# Varying a nanobody against acylphosphatase

Target, acylphosphatase from Alphaproteobacteria: MADQQVRLLITGRVQGVWYRGWTVETATKLGLKGWVRNLMSGQVEAVAQGDESSIDALIKACHDGPQLASVESIDVTEDNSPLDDVDDFRQIK

Starting nanobody, numbered sequentially along the chain: EVQLVESGGGVVQPGRSLRLSCAASGFTISRYWMHWVRQAPGKGLEWIGNIFRSGITFYNPSLKSLVTISRDDSTNTLYLQMNSLRAEDTAIYYCARNSPGYRSVSGSLYYIDSWGKGTLVTVSS

This is the structural model for those sequences.
């Protein structure tokens, strides 16, 4: 249906465990646009744009994460930030 | 008026299965994340799991193998299937609606904006 855009705030042992690279691969396979980054708080933050089913699949996959990660929580909110000329899913600073 | 009415509770023997229902009115159940939550006597609330609008489910890891959440959009009804019931599953079981705009897959109850009145399940030999 209509595309949605969400912001994920991922809490847990999620930095230093290849989480961002894994997220890029997963979101790319799902056809999602957006980005993922580490926060100074130790959390991982992502913005994903696409159809709701693909976003939900990303959320579920991110909850499982790569083998070394331990996800405590994922907060998901509606996101209105611009994704101007973004046509893929990538890591950002 | 938003209403959630649970049913299907009662006394059941250990090892048996039970399906609880939650009839929703005043809103379309498939447009919201929905939760099941329980409260054992003298205990706090324990999140069981949820179902996304798309139908994807998340479960409390300690209960994952024992429960299944499903939804029937044609009857606007949420279900909780419980298997291999044990005495520690004795509790009041609530269905709950998540507010739009904020959600969590960690079992946070902060974002719930509507609760059912609960249905009592007693697991007793």
């Amino acid at each position: 249906m209509a595309d949605q855009q969400v912001r994920l705030l991922i809490t847990g042992r999620v930095q230093g465990v290849w989480y961002r690279g894994w997220t890029v691969e997963t979101a790319t396979k799902l056809g999602l646009k957006g980005w993922v980054r580490n926060l100074m708080s130790g959390q991982v933050e992502a913005v994903a744009q696409g159809d709701e089913s693909s976003i939900d699949a990303l959320i579920k996959a991110c909850h499982d994460g790569p083998q070394l990660a331990s996800v405590e929580s994922i907060d998901v909110t509606e996101d209105n930030s611009p994704l101007d000329d973004v046509d893929d899913f990538r890591q950002i600073k | 008026e938003v209403q959630l009415v649970e049913s299907g509770g009662g006394v059941v023997q250990p090892g048996r299965s039970l399906r609880l229902s939650c009839a929703a009115s005043g809103f379309t159940i498939s447009r919201y994340w929905m939760h099941w939550v329980r409260q054992a006597p003298g205990k706090g609330l324990e999140w069981i799991g949820n179902i996304f609008r798309s139908g994807i489910t998340f479960y409390n890891p300690s209960l994952k193998s024992l429960v299944t959440i499903s939804r029937d959009d044609s009857t606007n009804t949420l279900y909780l299937q419980m298997n291999s019931l044990r005495a520690e599953d004795t509790a009041i079981y609530y269905c709950a609606r998540n507010s739009p705009g904020y959600r969590s897959v960690s079992g946070s109850l902060y974002y719930i904006d509507s609760w059912g009145k609960g249905t009592l399940v007693t697991v007793s030999s």

All structures and binding changes described here were predicted by computation, not measured.

## Round 1

For the variant with F to N at position 52 and F to H at position 58, predicted affinity declined. In the starting design, these CDR2 rings lay against a target helix, F52 on its D56 and I59, and F58 on its I59, K60 and H63. Smaller, more polar side chains probably covered the hydrophobic I59 less well, although the variant could not be placed reliably. The starting design remained the baseline.

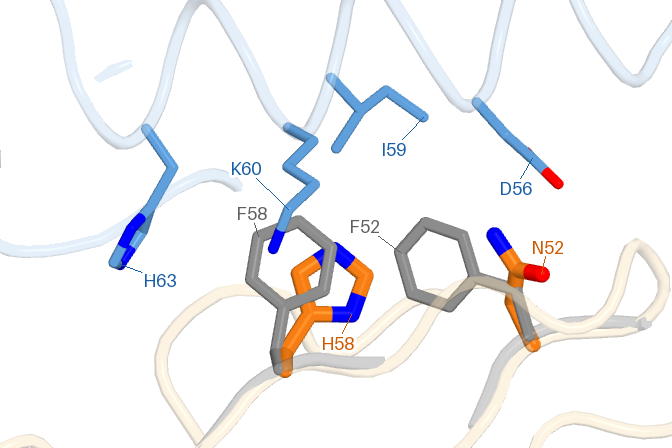
F to N at position 52 and F to H at position 58, overlaid on the earlier pose, with old side chains gray, new ones orange, and target D56, I59, K60 and H63 blue. These views use one predicted model apiece and draw its polar contacts as dashes; the text counts only contacts that most of the models share.

## Round 2

With F to Y at position 52 and S to E at position 104, the binder was expected to hold the target less avidly. No dependable pose emerged, but both replacements were plausible causes. Tyrosine added a hydroxyl to a ring that had rested on target D56 and I59. Glutamate put a negative charge where serine had hydrogen-bonded to target D75, itself negative. Neither was kept.

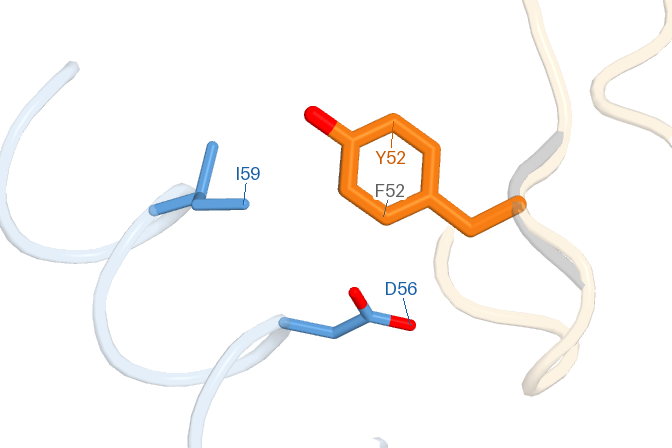
F to Y at position 52, overlaid on the earlier pose beside target D56 and I59.

## Round 3

R to G at position 103 was judged a predicted loss and was dropped. This CDR3 arginine had made a backbone-to-backbone hydrogen bond with V76 in a target strand. Glycine can make the same bond, so that contact did not explain the result, and the variant's own contacts were uncertain.

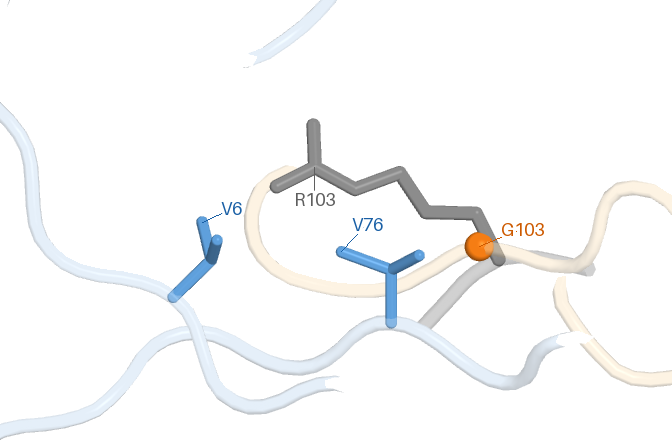
R to G at position 103, with target V6 and V76.

## Round 4

Introducing T to Q at position 57 and R to T at position 103 decreased the computed affinity. Binder T57 had hydrogen-bonded to target K60, and R103 to target V76, both through their backbones. Such bonds need no particular side chain, so altered loop shape was one possible cause, though no trustworthy pose was available to check. The baseline stood.

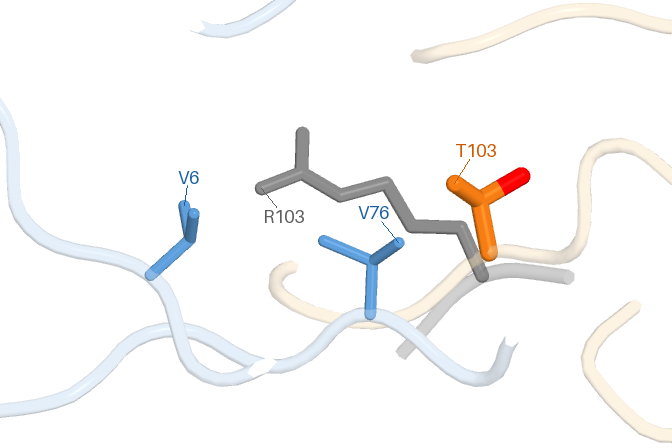
R to T at position 103, with target V6 and V76.

## Round 5

Next came I to L at position 56 and V to A at position 105, and modelled affinity worsened. Binder I56 had nestled against D56, A57 and K60 of the target helix. Binder V105 had touched target H63 and I74 while pairing with the I74 backbone. The new arrangement was unresolved, but different branching at 56 or lost bulk at 105 may have loosened the fit. Both were discarded.

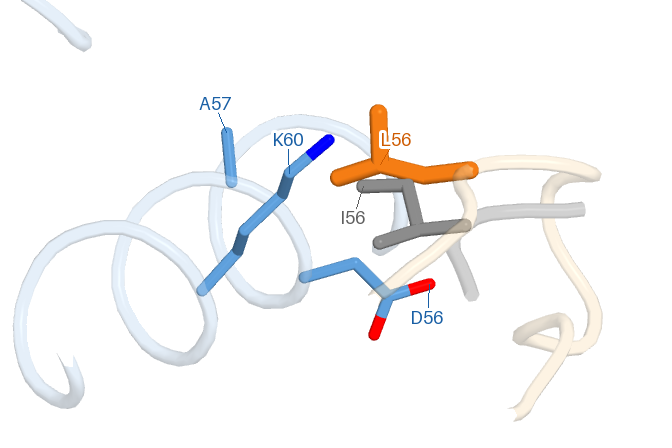
I to L at position 56, with target D56, A57 and K60.

## Round 6

For the variant with Y to H at position 102 and R to G at position 103, predicted affinity improved. Histidine leaned on target T77 as tyrosine had, and glycine kept the backbone bond to target V76. Elsewhere, binder R53 gained a salt bridge to target E78.

Since glycine alone had lost ground in round 3, histidine made the difference in that background, perhaps because its smaller ring let the loop settle along the strand. Whether it would help alone was untested. The pair entered the baseline.

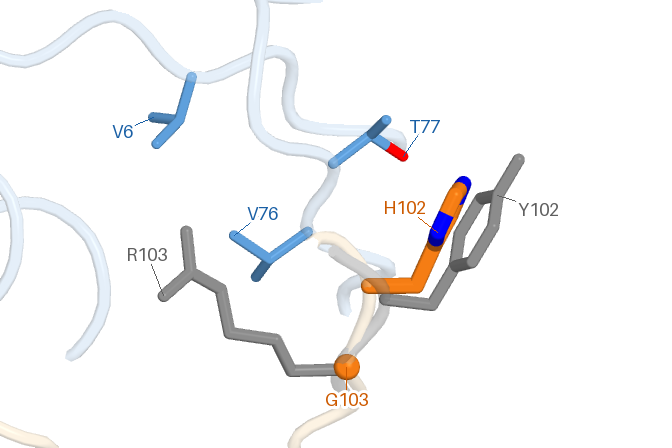
Y to H at position 102 and R to G at position 103, with target V6, V76 and T77.

## Round 7

With R to Q at position 53 and S to N at position 106, the binder was expected to bind less tightly. Binder R53 had formed salt bridges with target E52 and E78, which neutral glutamine could not reproduce. Binder S106 had sat against target S73, where asparagine may have been too bulky. The variant had no reliable pose, neither effect was isolated, and the baseline was retained.

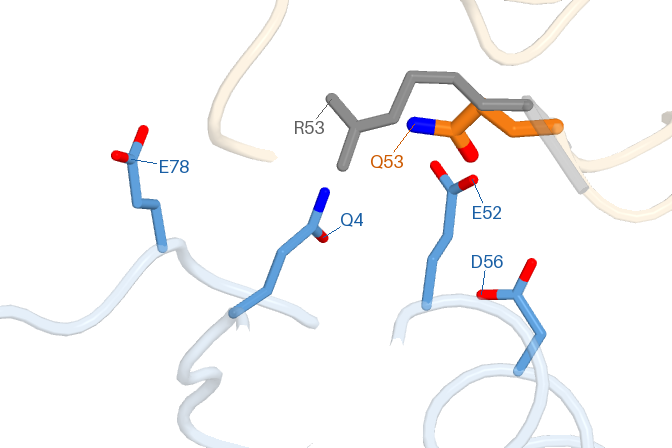
R to Q at position 53, with target Q4, E52, D56 and E78.

## Round 8

For F to L at position 58, the verdict was a large predicted loss. Phenylalanine had spanned target I59, K60 and H63. Leucine, though also hydrophobic, gave no convincing complex, which suggested that shape mattered on this patch as well as greasiness. The baseline kept F58.

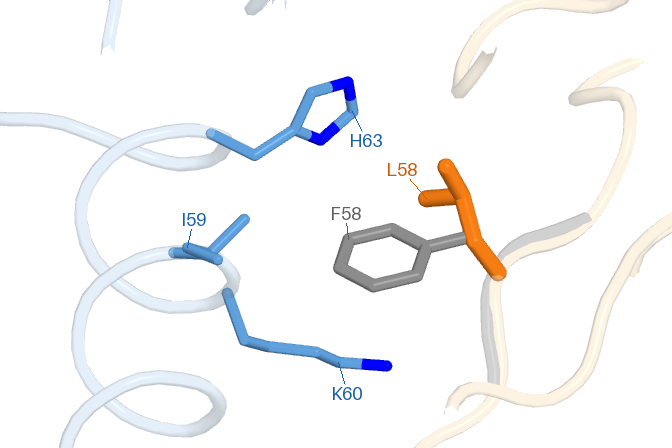
F to L at position 58, overlaid on the earlier pose beside target I59, K60 and H63.

## Round 9

Introducing F to I at position 58 and S to G at position 106 increased the computed affinity. Isoleucine covered target I59, K60 and H63 as the ring had, while glycine only grazed target H63, E72 and S73. The binder's framework P61 came to rest on target H63. Binder R53 lost its bridge to target E78, and S54 and V105 lost their packing against target D56 and H63, respectively.

An aromatic ring was therefore dispensable. Isoleucine's branching may have fitted better than leucine's, or glycine may have let the interface adjust. Both were carried forward.

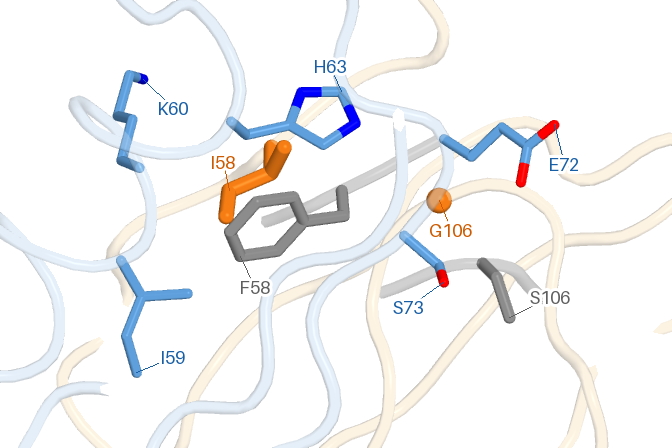
F to I at position 58 and S to G at position 106, with target I59, K60, H63, E72 and S73.

## Round 10

This round paired G to S at position 103 with S to F at position 104. Modelled affinity worsened sharply, and no clear pose was found. Binder G103 had paired with the target V76 backbone, while S104 had hydrogen-bonded to target D75 and the I74 backbone. Phenylalanine removed that hydroxyl and may have crowded the strand, although serine at 103 could also have contributed. Neither was kept.

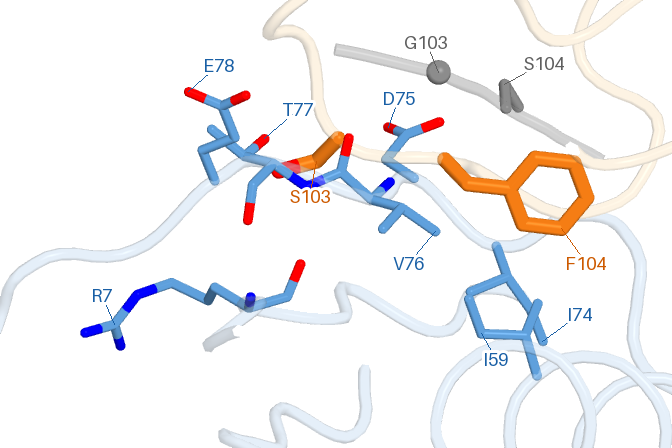
G to S at position 103 and S to F at position 104, overlaid on the earlier pose near target I74, D75, V76 and T77.

## Round 11

For the variant with R to K at position 53 and S to D at position 108, predicted affinity declined steeply. Lysine kept the charge but perhaps not the reach and geometry of arginine's salt bridge to target E52. Binder S108 had only brushed target S73 and D75, yet an aspartate there could have been repelled by D75. With the pose uncertain, both explanations stayed open, and the baseline was unchanged.

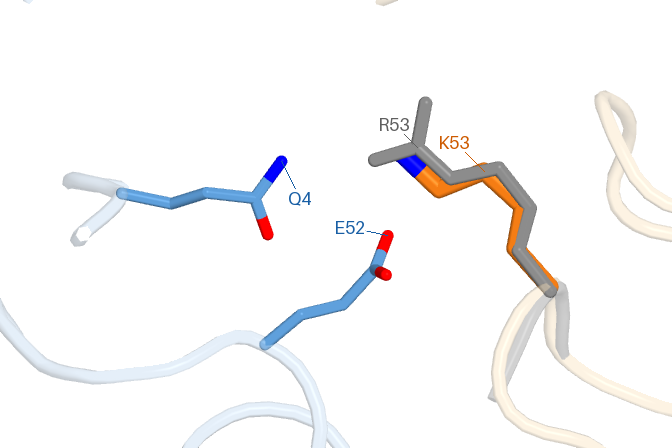
R to K at position 53, overlaid on the earlier pose beside target Q4 and E52.

## Round 12

With G to N at position 101 and G to W at position 103, weaker binding was expected. The two glycines had made backbone bonds to target E78 and V76. The variant docked differently: N101 hydrogen-bonded through its backbone to target W22 and also bonded to the target Q67 backbone, while W103 lay on target T26 and A61. The larger residues may not have fitted the original strand pairing, and both were set aside.

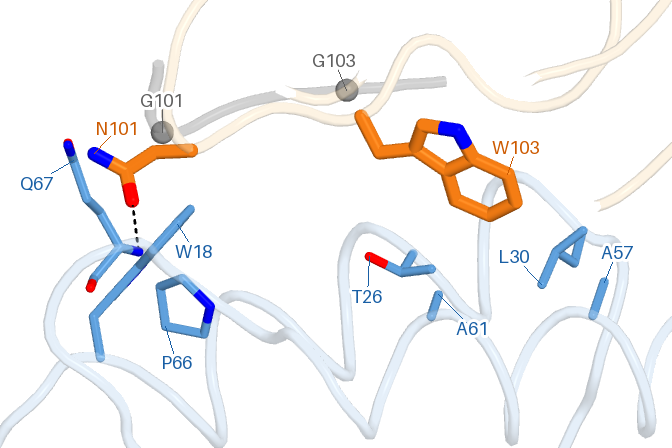
G to N at position 101 and G to W at position 103, with the old binder overlaid on the new pose near target W18, T26, A61 and Q67.

## Round 13

S to K at position 104 was judged a predicted gain. In place of serine's hydrogen bonds to target I74 and D75, lysine lay along target S73 and D75 and formed a salt bridge with D75. Binder V105 also shifted its packing from target I74 to H63. Complementary charge was the likely benefit, consistent with the losses of the variants carrying glutamate or phenylalanine here. K104 joined the baseline.

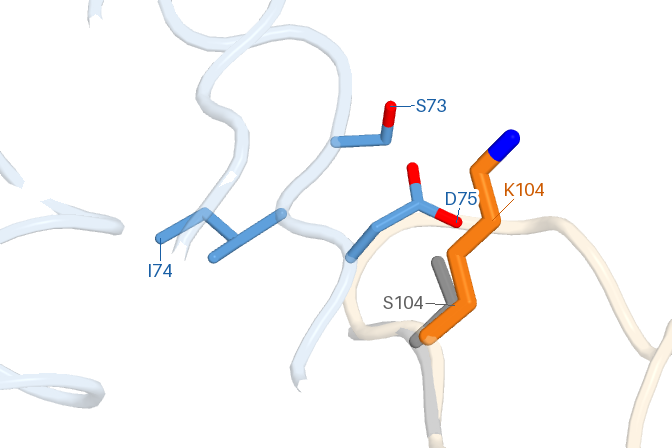
S to K at position 104, with target S73, I74 and D75.

## Round 14

Introducing Y to T at position 59 and S to N at position 108 increased the computed affinity. Direct contacts did not explain this: before and after, binder position 59 only skimmed target H63, and position 108 had no consistent partner. Binder V105 moved its packing from target H63 to the hydrophobic I59 and I74, so the benefit may have been indirect. Both replacements were kept.

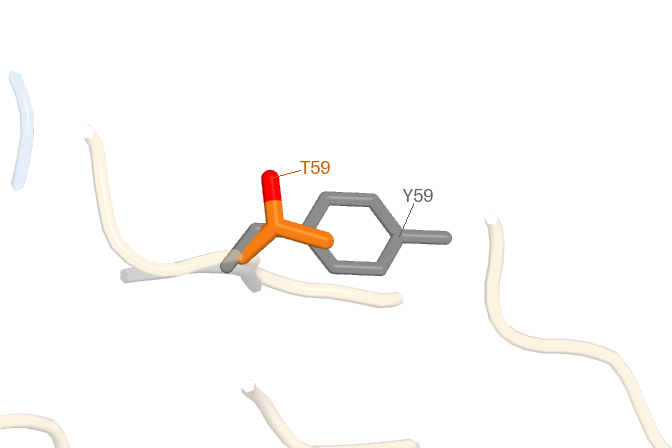
Y to T at position 59, with no target residue near enough to be drawn.

## Round 15

Next came F to H at position 52 and V to H at position 105, and modelled affinity worsened greatly. Binder F52 had contacted target D56 and I59, and V105 had contacted target I59 and I74. Polar imidazoles probably suited these isoleucines poorly, echoing round 1, but the complex could not be modelled with confidence. The baseline stood.

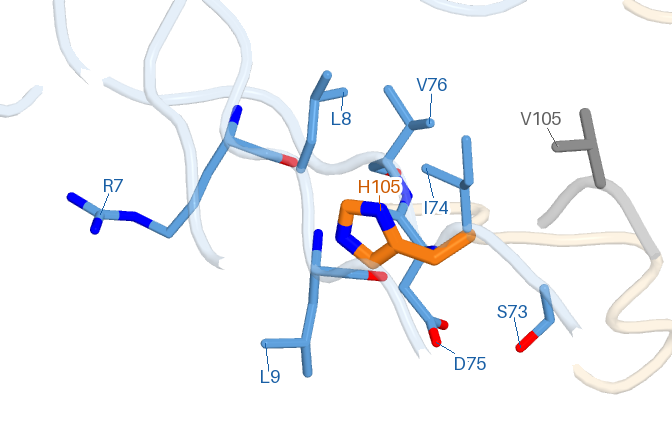
V to H at position 105, overlaid on the earlier pose near target S73, I74, D75 and V76.

## Round 16

For the variant with R to N at position 53 and I to W at position 56, predicted affinity declined. Tryptophan preserved the packing on target D56, A57 and K60 and added hydrogen bonds to target S53, while binder S54 gained packing on target D56. However, asparagine gave up the salt bridge to target E52, binder K104 lost its bridge to target D75, and V105 came off target I59. The lost charge pairs may have outweighed the additions. Neither replacement was adopted.

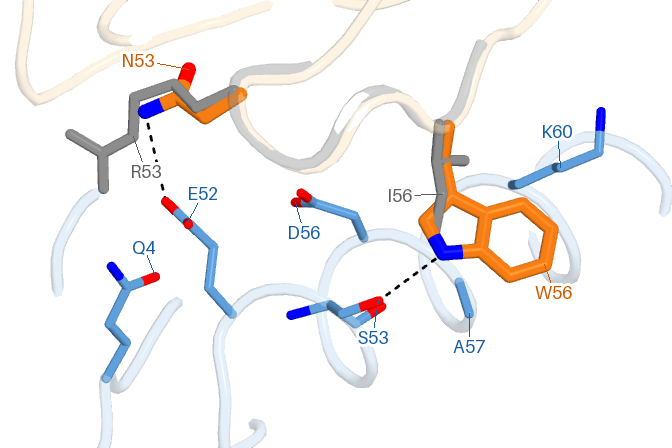
R to N at position 53 and I to W at position 56, with target E52, S53, D56, A57 and K60.

## What the predictions favored

The best design came from round 14, with predicted binding far better than the start. It carried the replacements I58, T59, H102, G103, K104, G106 and N108.

Final sequence: EVQLVESGGGVVQPGRSLRLSCAASGFTISRYWMHWVRQAPGKGLEWIGNIFRSGITITNPSLKSLVTISRDDSTNTLYLQMNSLRAEDTAIYYCARNSPGHGKVGGNLYYIDSWGKGTLVTVSS

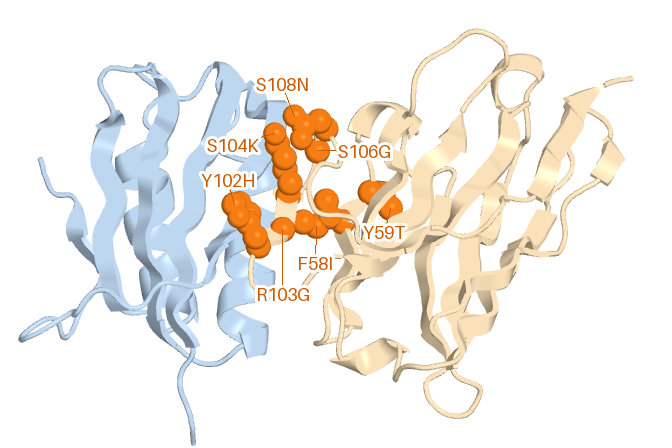
The final complex, with the target pale blue, the binder pale orange, and side chains that differ from the start as orange spheres.

Against the target helix, the predictions favored well-fitted hydrophobic side chains at binder positions 52, 56 and 58, supported by P61 and V105. Polar contacts flanked them, with binder R53 bridging to target E52, S54 bonding to target D56, and the T57 backbone bonding to target K60.

Along the target strand, they favored backbone pairing from binder G101, G103 and V105 to target E78, V76 and I74. Glycine at 103 was favored in company with H102, which rested on target T77. Target D75 was best served by a positive lysine at 104, alongside a hydrogen bond from binder Y111, while binder W33 covered target V76.

The predictions disfavored leucine at binder position 58, at least alongside S106. On the less certain evidence of paired replacements, they also argued against giving up R53, placing polar groups at 52 or 105, adding bulky rings at 103 or 104, and bringing acidic side chains near target D75.